The starting design is a 94-residue helical minibinder against a Crp/Fnr family transcriptional regulator from Listeria.

Target: MGKSTLKLKKGEIIKTEQFDDKYLLVLDGYLSLNLGDHIPIQYYSQKHILILENLSRDLFYVAKTDVQLLALDKSIIKPNFLKANDVEFAHYHSLYMSSEERVKFNLYYLGERLGTKTDSGIELPAFLNQNEFASYCNISRVFLNSLLKNLKQENVLLSTKRPWLIRPQEVDSELLVKN

Starting binder: SIMKEDVRKFLKKLKDFAKSEGDPKRNELVAAFVQLYLEKMAIELLNFDPEVSEEDKAETRKFQRIFKKAKEDNGGTTLSFKDLIKTLEKFLDS

The binder's second helix makes most of the interface, running from an aromatic patch around target Tyr92 to a largely hydrophobic site around target Leu82. Helix 1 flanks the aromatic patch, while helix 3 and the following loop hydrogen-bond to the target's Asn54–Asp58 loop. All structures and binding effects here are computed, so treat them as plausible estimates rather than measurements.

## Mutant 1: Phe10→Leu/Lys40→Gln

Binder Phe10, in helix 1, rests against target Phe89 and Tyr92. Binder Lys40, in helix 2, touches target Ile51, hydrogen-bonds to the Asn85 backbone and pairs with Glu88. Predicted binding is about the same, so the start remains the running best. Only the Tyr92 and Ile51 contacts survive at these positions, while binder Leu36 picks up target Leu33. The salt bridge appears dispensable here.

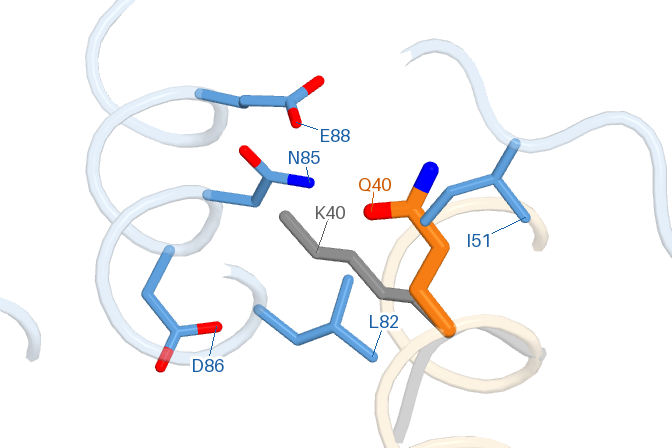
Lys40→Gln near target Ile51, Asn85 and Glu88, with the old side chain gray, the new one orange and target residues blue. Here and below, any dashes link polar atoms that lie close in one sampled model; the description keeps to bonds found in a majority of the models.

## Mutant 2: Ala32→Phe/Lys40→Arg

Ala32, in binder helix 2, only grazes target Leu35, while Lys40 pairs with target Glu88. Again, predicted binding hardly moves. The new ring reaches target Leu35, Ile41 and Leu59, and the arginine meets target Ile51 and Leu82 and hydrogen-bonds to Tyr61. The added packing may simply offset the lysine's lost polar contacts.

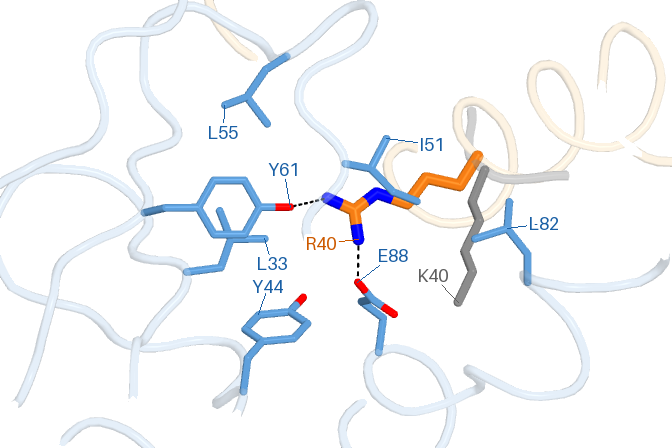
Lys40→Arg among target Ile51, Tyr61, Leu82 and Glu88.

## Mutant 3: Lys13→Trp/Thr78→Tyr

Binder Lys13, in helix 1, skims target Tyr92 and Tyr96. The binder's loop residue Thr78 touches target Leu59 and hydrogen-bonds to Asp58 through both backbone and side chain. This mutant is a far poorer predicted binder. No reliable pose emerges, so crowding by either large ring is only a guess.

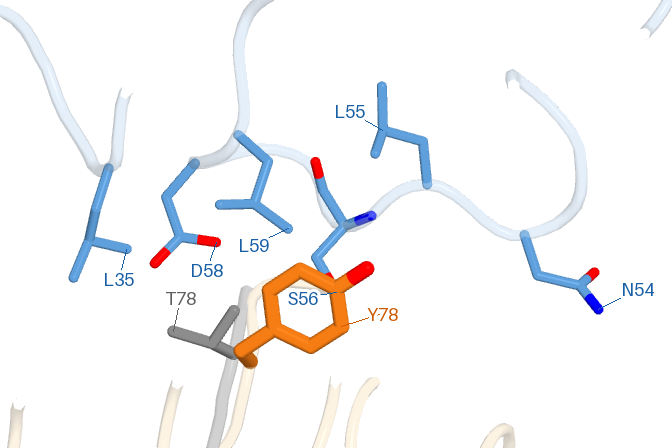
Thr78→Tyr overlaid on the earlier pose, near target Asp58 and Leu59.

## Mutant 4: Phe17→Leu/Ile43→Met

Binder Phe17, in helix 1, lies against target Tyr96, and binder Ile43, in helix 2, against target Glu53. The mutant is predicted to bind much worse and cannot be placed with confidence. Both changes keep a hydrophobic side chain, and the contacts do not explain so large a drop.

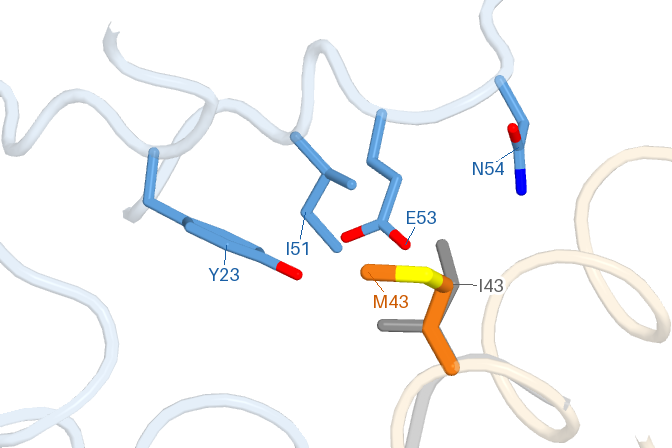
Ile43→Met overlaid on the earlier pose, near target Ile51 and Glu53.

## Mutant 5: Phe17→Tyr/Lys71→Asp

Binder Phe17 contacts target Tyr96, while Lys71, in binder helix 3, hydrogen-bonds to target Ser56 and the Asn54 backbone. The result is a poorer predicted binder. Tyrosine preserves the packing, but aspartate scarcely reaches Ser56. Losing the lysine's hydrogen bonds is the likely cost, even though binder Glu39 now bonds to target Asn54.

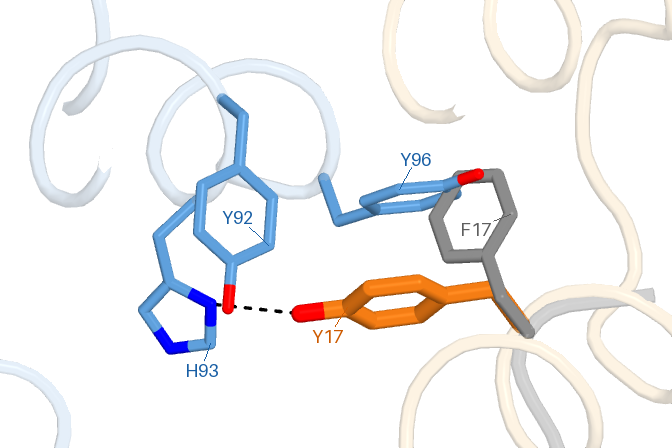
Phe17→Tyr beside target Tyr92, His93 and Tyr96.

## Mutant 6: Lys13→Glu/Gly76→Pro/Thr78→Leu

Binder Lys13 sits at the aromatic patch's edge. In the binder's loop, Gly76 bonds backbone to backbone with target Arg57, and Thr78 holds target Asp58. This combination is predicted to bind more weakly. The loop keeps its backbone bonds, and the glutamate bonds to target Tyr92 and Tyr96. However, the threonine hydroxyl is gone and binder Lys71 again loses its hydrogen bonds, which may outweigh the gains.

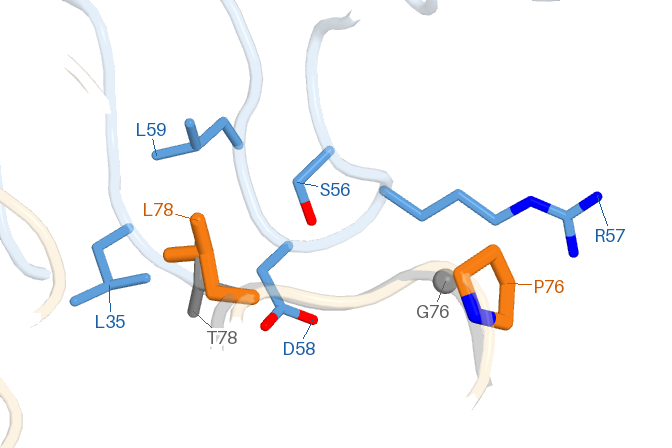
Thr78→Leu and Gly76→Pro along target Ser56, Arg57, Asp58 and Leu59.

## Mutant 7: Phe17→Met/Phe48→Lys

Binder Phe17 leans on target Tyr96, and Phe48, late in binder helix 2, nestles among target Tyr23, Lys74, Ile77 and Leu82. The mutant is predicted to bind far worse, with no dependable placement. Putting a positive charge in a greasy site beside target Lys74 is a plausible cause, though that change is not tested alone.

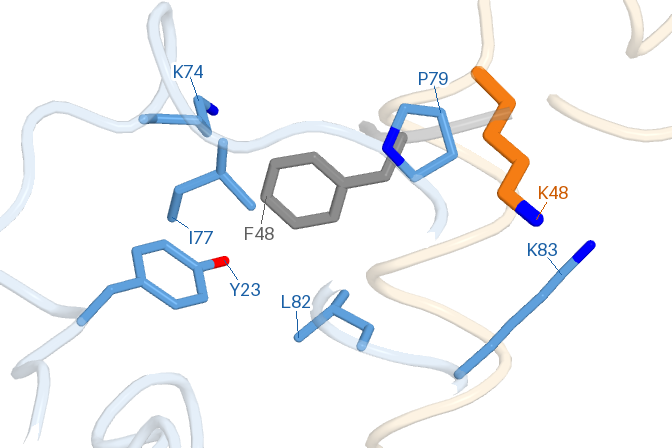
Phe48→Lys overlaid on the earlier pose, among target Tyr23, Lys74, Ile77 and Leu82.

## Mutant 8: Lys13→Tyr/Arg26→Trp

Binder Lys13 brushes the aromatic patch. Arg26, in binder helix 2, hydrogen-bonds to the target's Leu95 backbone, close to the like charge of target Arg102. A much poorer predicted binder results, and its pose is uncertain. Any relief of repulsion may be outweighed by the lost bond or the added bulk.

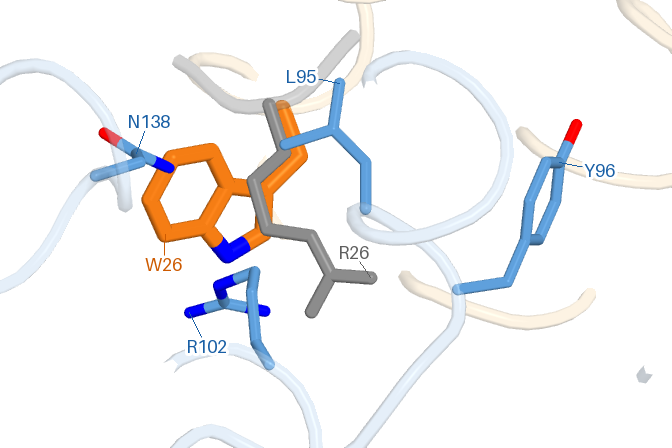
Arg26→Trp overlaid on the earlier pose, near target Leu95, Arg102 and Asn138.

## Mutant 9: Phe10→Val/Phe17→Ile

These rings on binder helix 1 together cover target Phe89, Tyr92 and Tyr96. Predicted binding is essentially unchanged. Valine makes no steady contact, isoleucine still meets Tyr96, and binder Leu36 and Lys40 gain packing on target Leu33 and Leu82, respectively. Neither ring seems essential, which shifts suspicion in mutants 4 and 7 toward the helix 2 changes.

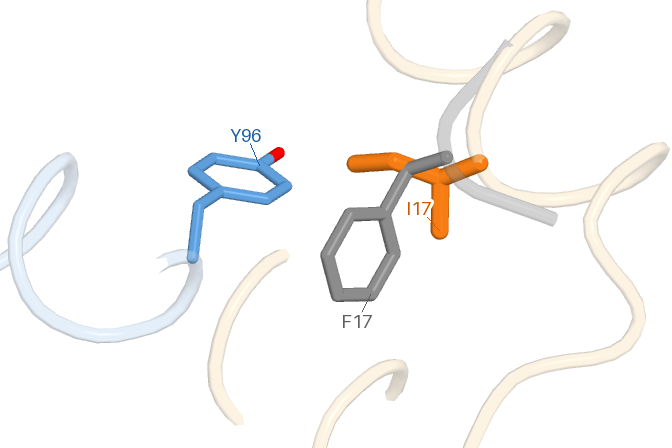
Phe17→Ile next to target Tyr96.

## Mutant 10: Leu29→Ala/Lys40→Glu/Phe48→Ile

Along binder helix 2, Leu29 touches target Leu95 and Asn138, Lys40 pairs with target Glu88, and Phe48 occupies the site by target Leu82. The mutant is predicted to bind far more weakly. There is no trustworthy pose to inspect, but reduced packing and repulsion from Glu88 could both contribute.

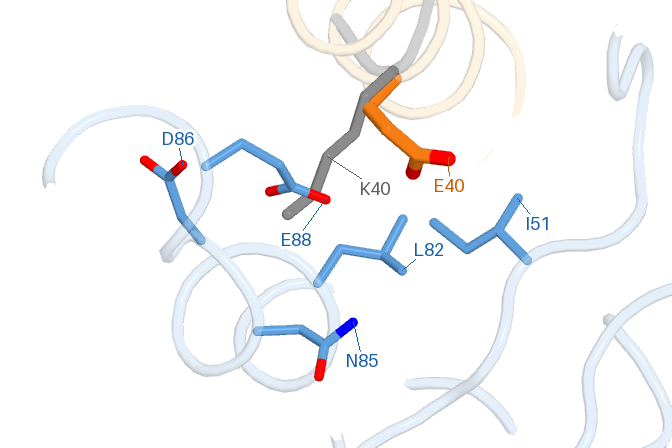
Lys40→Glu overlaid on the earlier pose, near target Asn85 and Glu88.

## Mutant 11: Phe33→Glu/Ile43→Asp

Phe33, in binder helix 2, sits among target Ile41, His91, Tyr92 and Leu95, and binder Ile43 meets target Glu53. This pair gives a far poorer predicted binder with no settled pose. One acid would presumably be buried among hydrophobic groups, and the other would face a like charge.

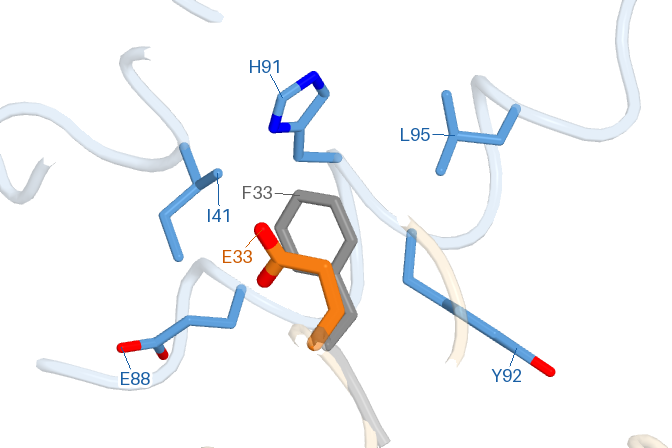
Phe33→Glu overlaid on the earlier pose, among target Ile41, His91, Tyr92 and Leu95.

## Mutant 12: Phe33→His/Glu44→Phe

Binder Phe33 occupies the aromatic patch, while Glu44, further along the same helix, lies against target Leu82 and Lys83. The mutant is predicted to bind better and becomes the running best. Histidine retains most of the ring packing and hydrogen-bonds to target His91. The new phenylalanine meets target Pro79, Phe81 and Leu82, a surface that probably suits it better than an acid. Binder Tyr37 and Met41 also gain contacts, and neither change can be credited alone.

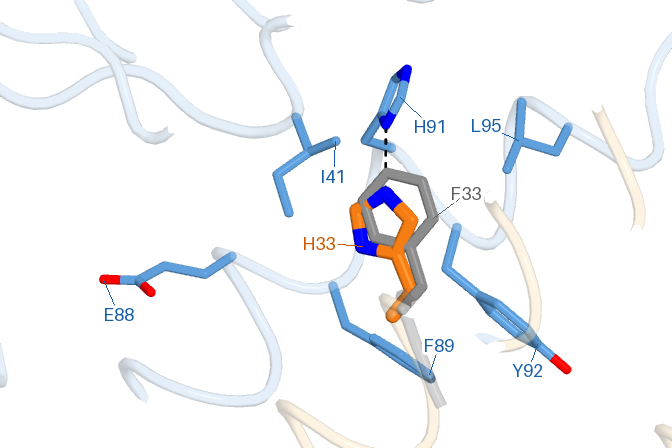
Phe33→His among target Ile41, His91, Tyr92 and Leu95.

## Mutant 13: Phe10→His/Leu29→Ile/Thr77→Lys

In the running best, Phe10 touches target Phe89, Leu29 touches target Leu95 and Asn138, and loop residue Thr77 touches target Asp58. This mutant is predicted to bind more tightly, so all three changes carry forward. The new histidine hydrogen-bonds to target Tyr92, isoleucine meets target Ile39 and Asn138, and lysine lies against Asp58, where its charge may help. Binder Lys13 gains a bond to target His93, while binder His33 loses its bond to target His91, suggesting that bond is not crucial.

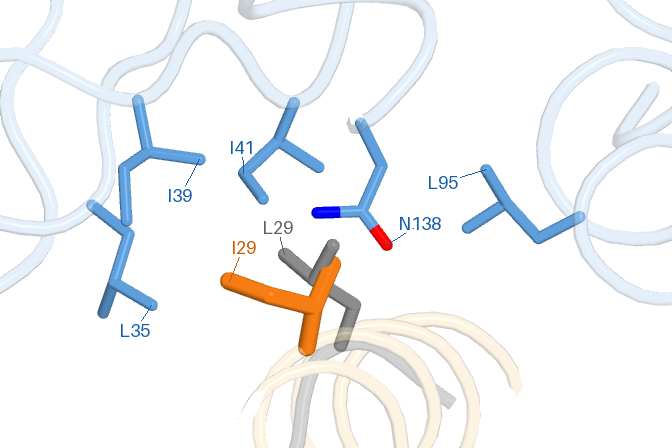
Leu29→Ile near target Ile39, Leu95 and Asn138.

## Mutant 14: Glu39→Arg/Ile43→Lys

Glu39, in binder helix 2, lightly contacts target Asn54 and Ser56, and Ile43 rests on target Glu53. The mutant is predicted to bind worse than the running best. Arginine bonds to the backbone of target Ile51 and Glu53, and lysine forms a salt bridge with Glu53. However, binder Arg26, Val30 and His33 lose contacts with target Leu95 or Tyr96, so the helix may shift at a net cost.

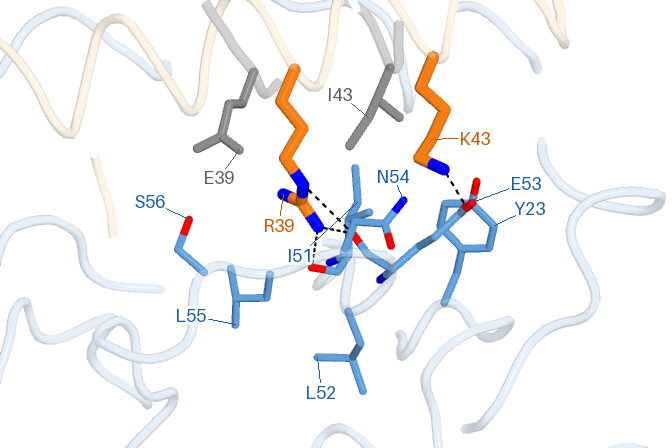
Ile43→Lys and Glu39→Arg near target Ile51, Glu53 and Leu55.

## Mutant 15: His10→Arg/Lys77→Arg

Binder His10 hydrogen-bonds to target Tyr92, and binder Lys77 lies against target Asp58. Predicted binding stays level, and the running best is retained. Both arginines keep the packing, but the hydrogen bond disappears, so it probably does not explain mutant 13's gain by itself.

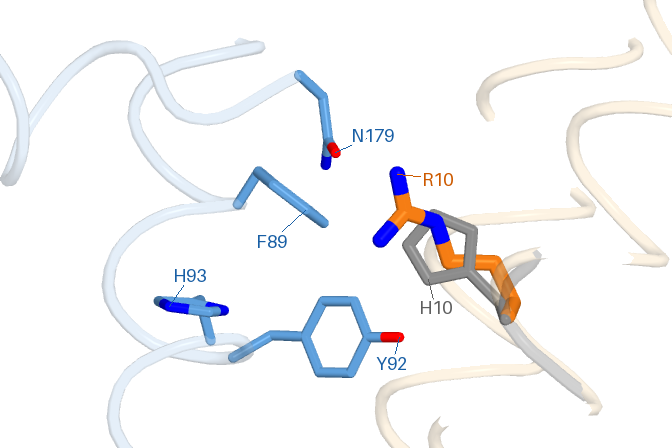
His10→Arg near target Phe89, Tyr92 and His93.

## The overall best and what the target favors

Mutant 13 is the overall best and a far better predicted binder than the start, with a confidently modelled interface. It carries Phe10→His/Leu29→Ile/Phe33→His/Glu44→Phe/Thr77→Lys.

Final binder: SIMKEDVRKHLKKLKDFAKSEGDPKRNEIVAAHVQLYLEKMAIFLLNFDPEVSEEDKAETRKFQRIFKKAKEDNGGKTLSFKDLIKTLEKFLDS

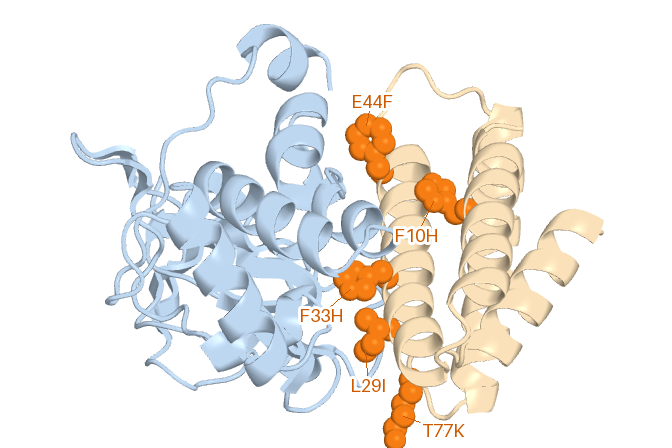
The final complex, with the target pale blue, the binder pale orange and side chains that differ from the start as orange spheres.

Since changes always come in groups, preferences at single positions are inferences. The predictions favor an interface carried by binder helix 2: an aliphatic residue at 29, a ring at 33 against target Ile41 and Tyr92, isoleucine at 43, and phenylalanines at 44 and 48 toward target Pro79 and Leu82. They also favor keeping the hydrogen bonds from binder Arg26 to target Leu95, and from binder Lys71, the Gly75–Gly76 backbone and Thr78 to the target's Asn54–Asp58 loop.

Binder position 10 is permissive, 17 can do without a ring, 40 accepts lysine, arginine or glutamine, and 77 accepts lysine or arginine. The predictions disfavor combinations that put acids at 33, 40 or 71, charges at 43 or 48, or bulky rings at 13, 26 and 78, as well as new polar contacts gained at the expense of existing ones.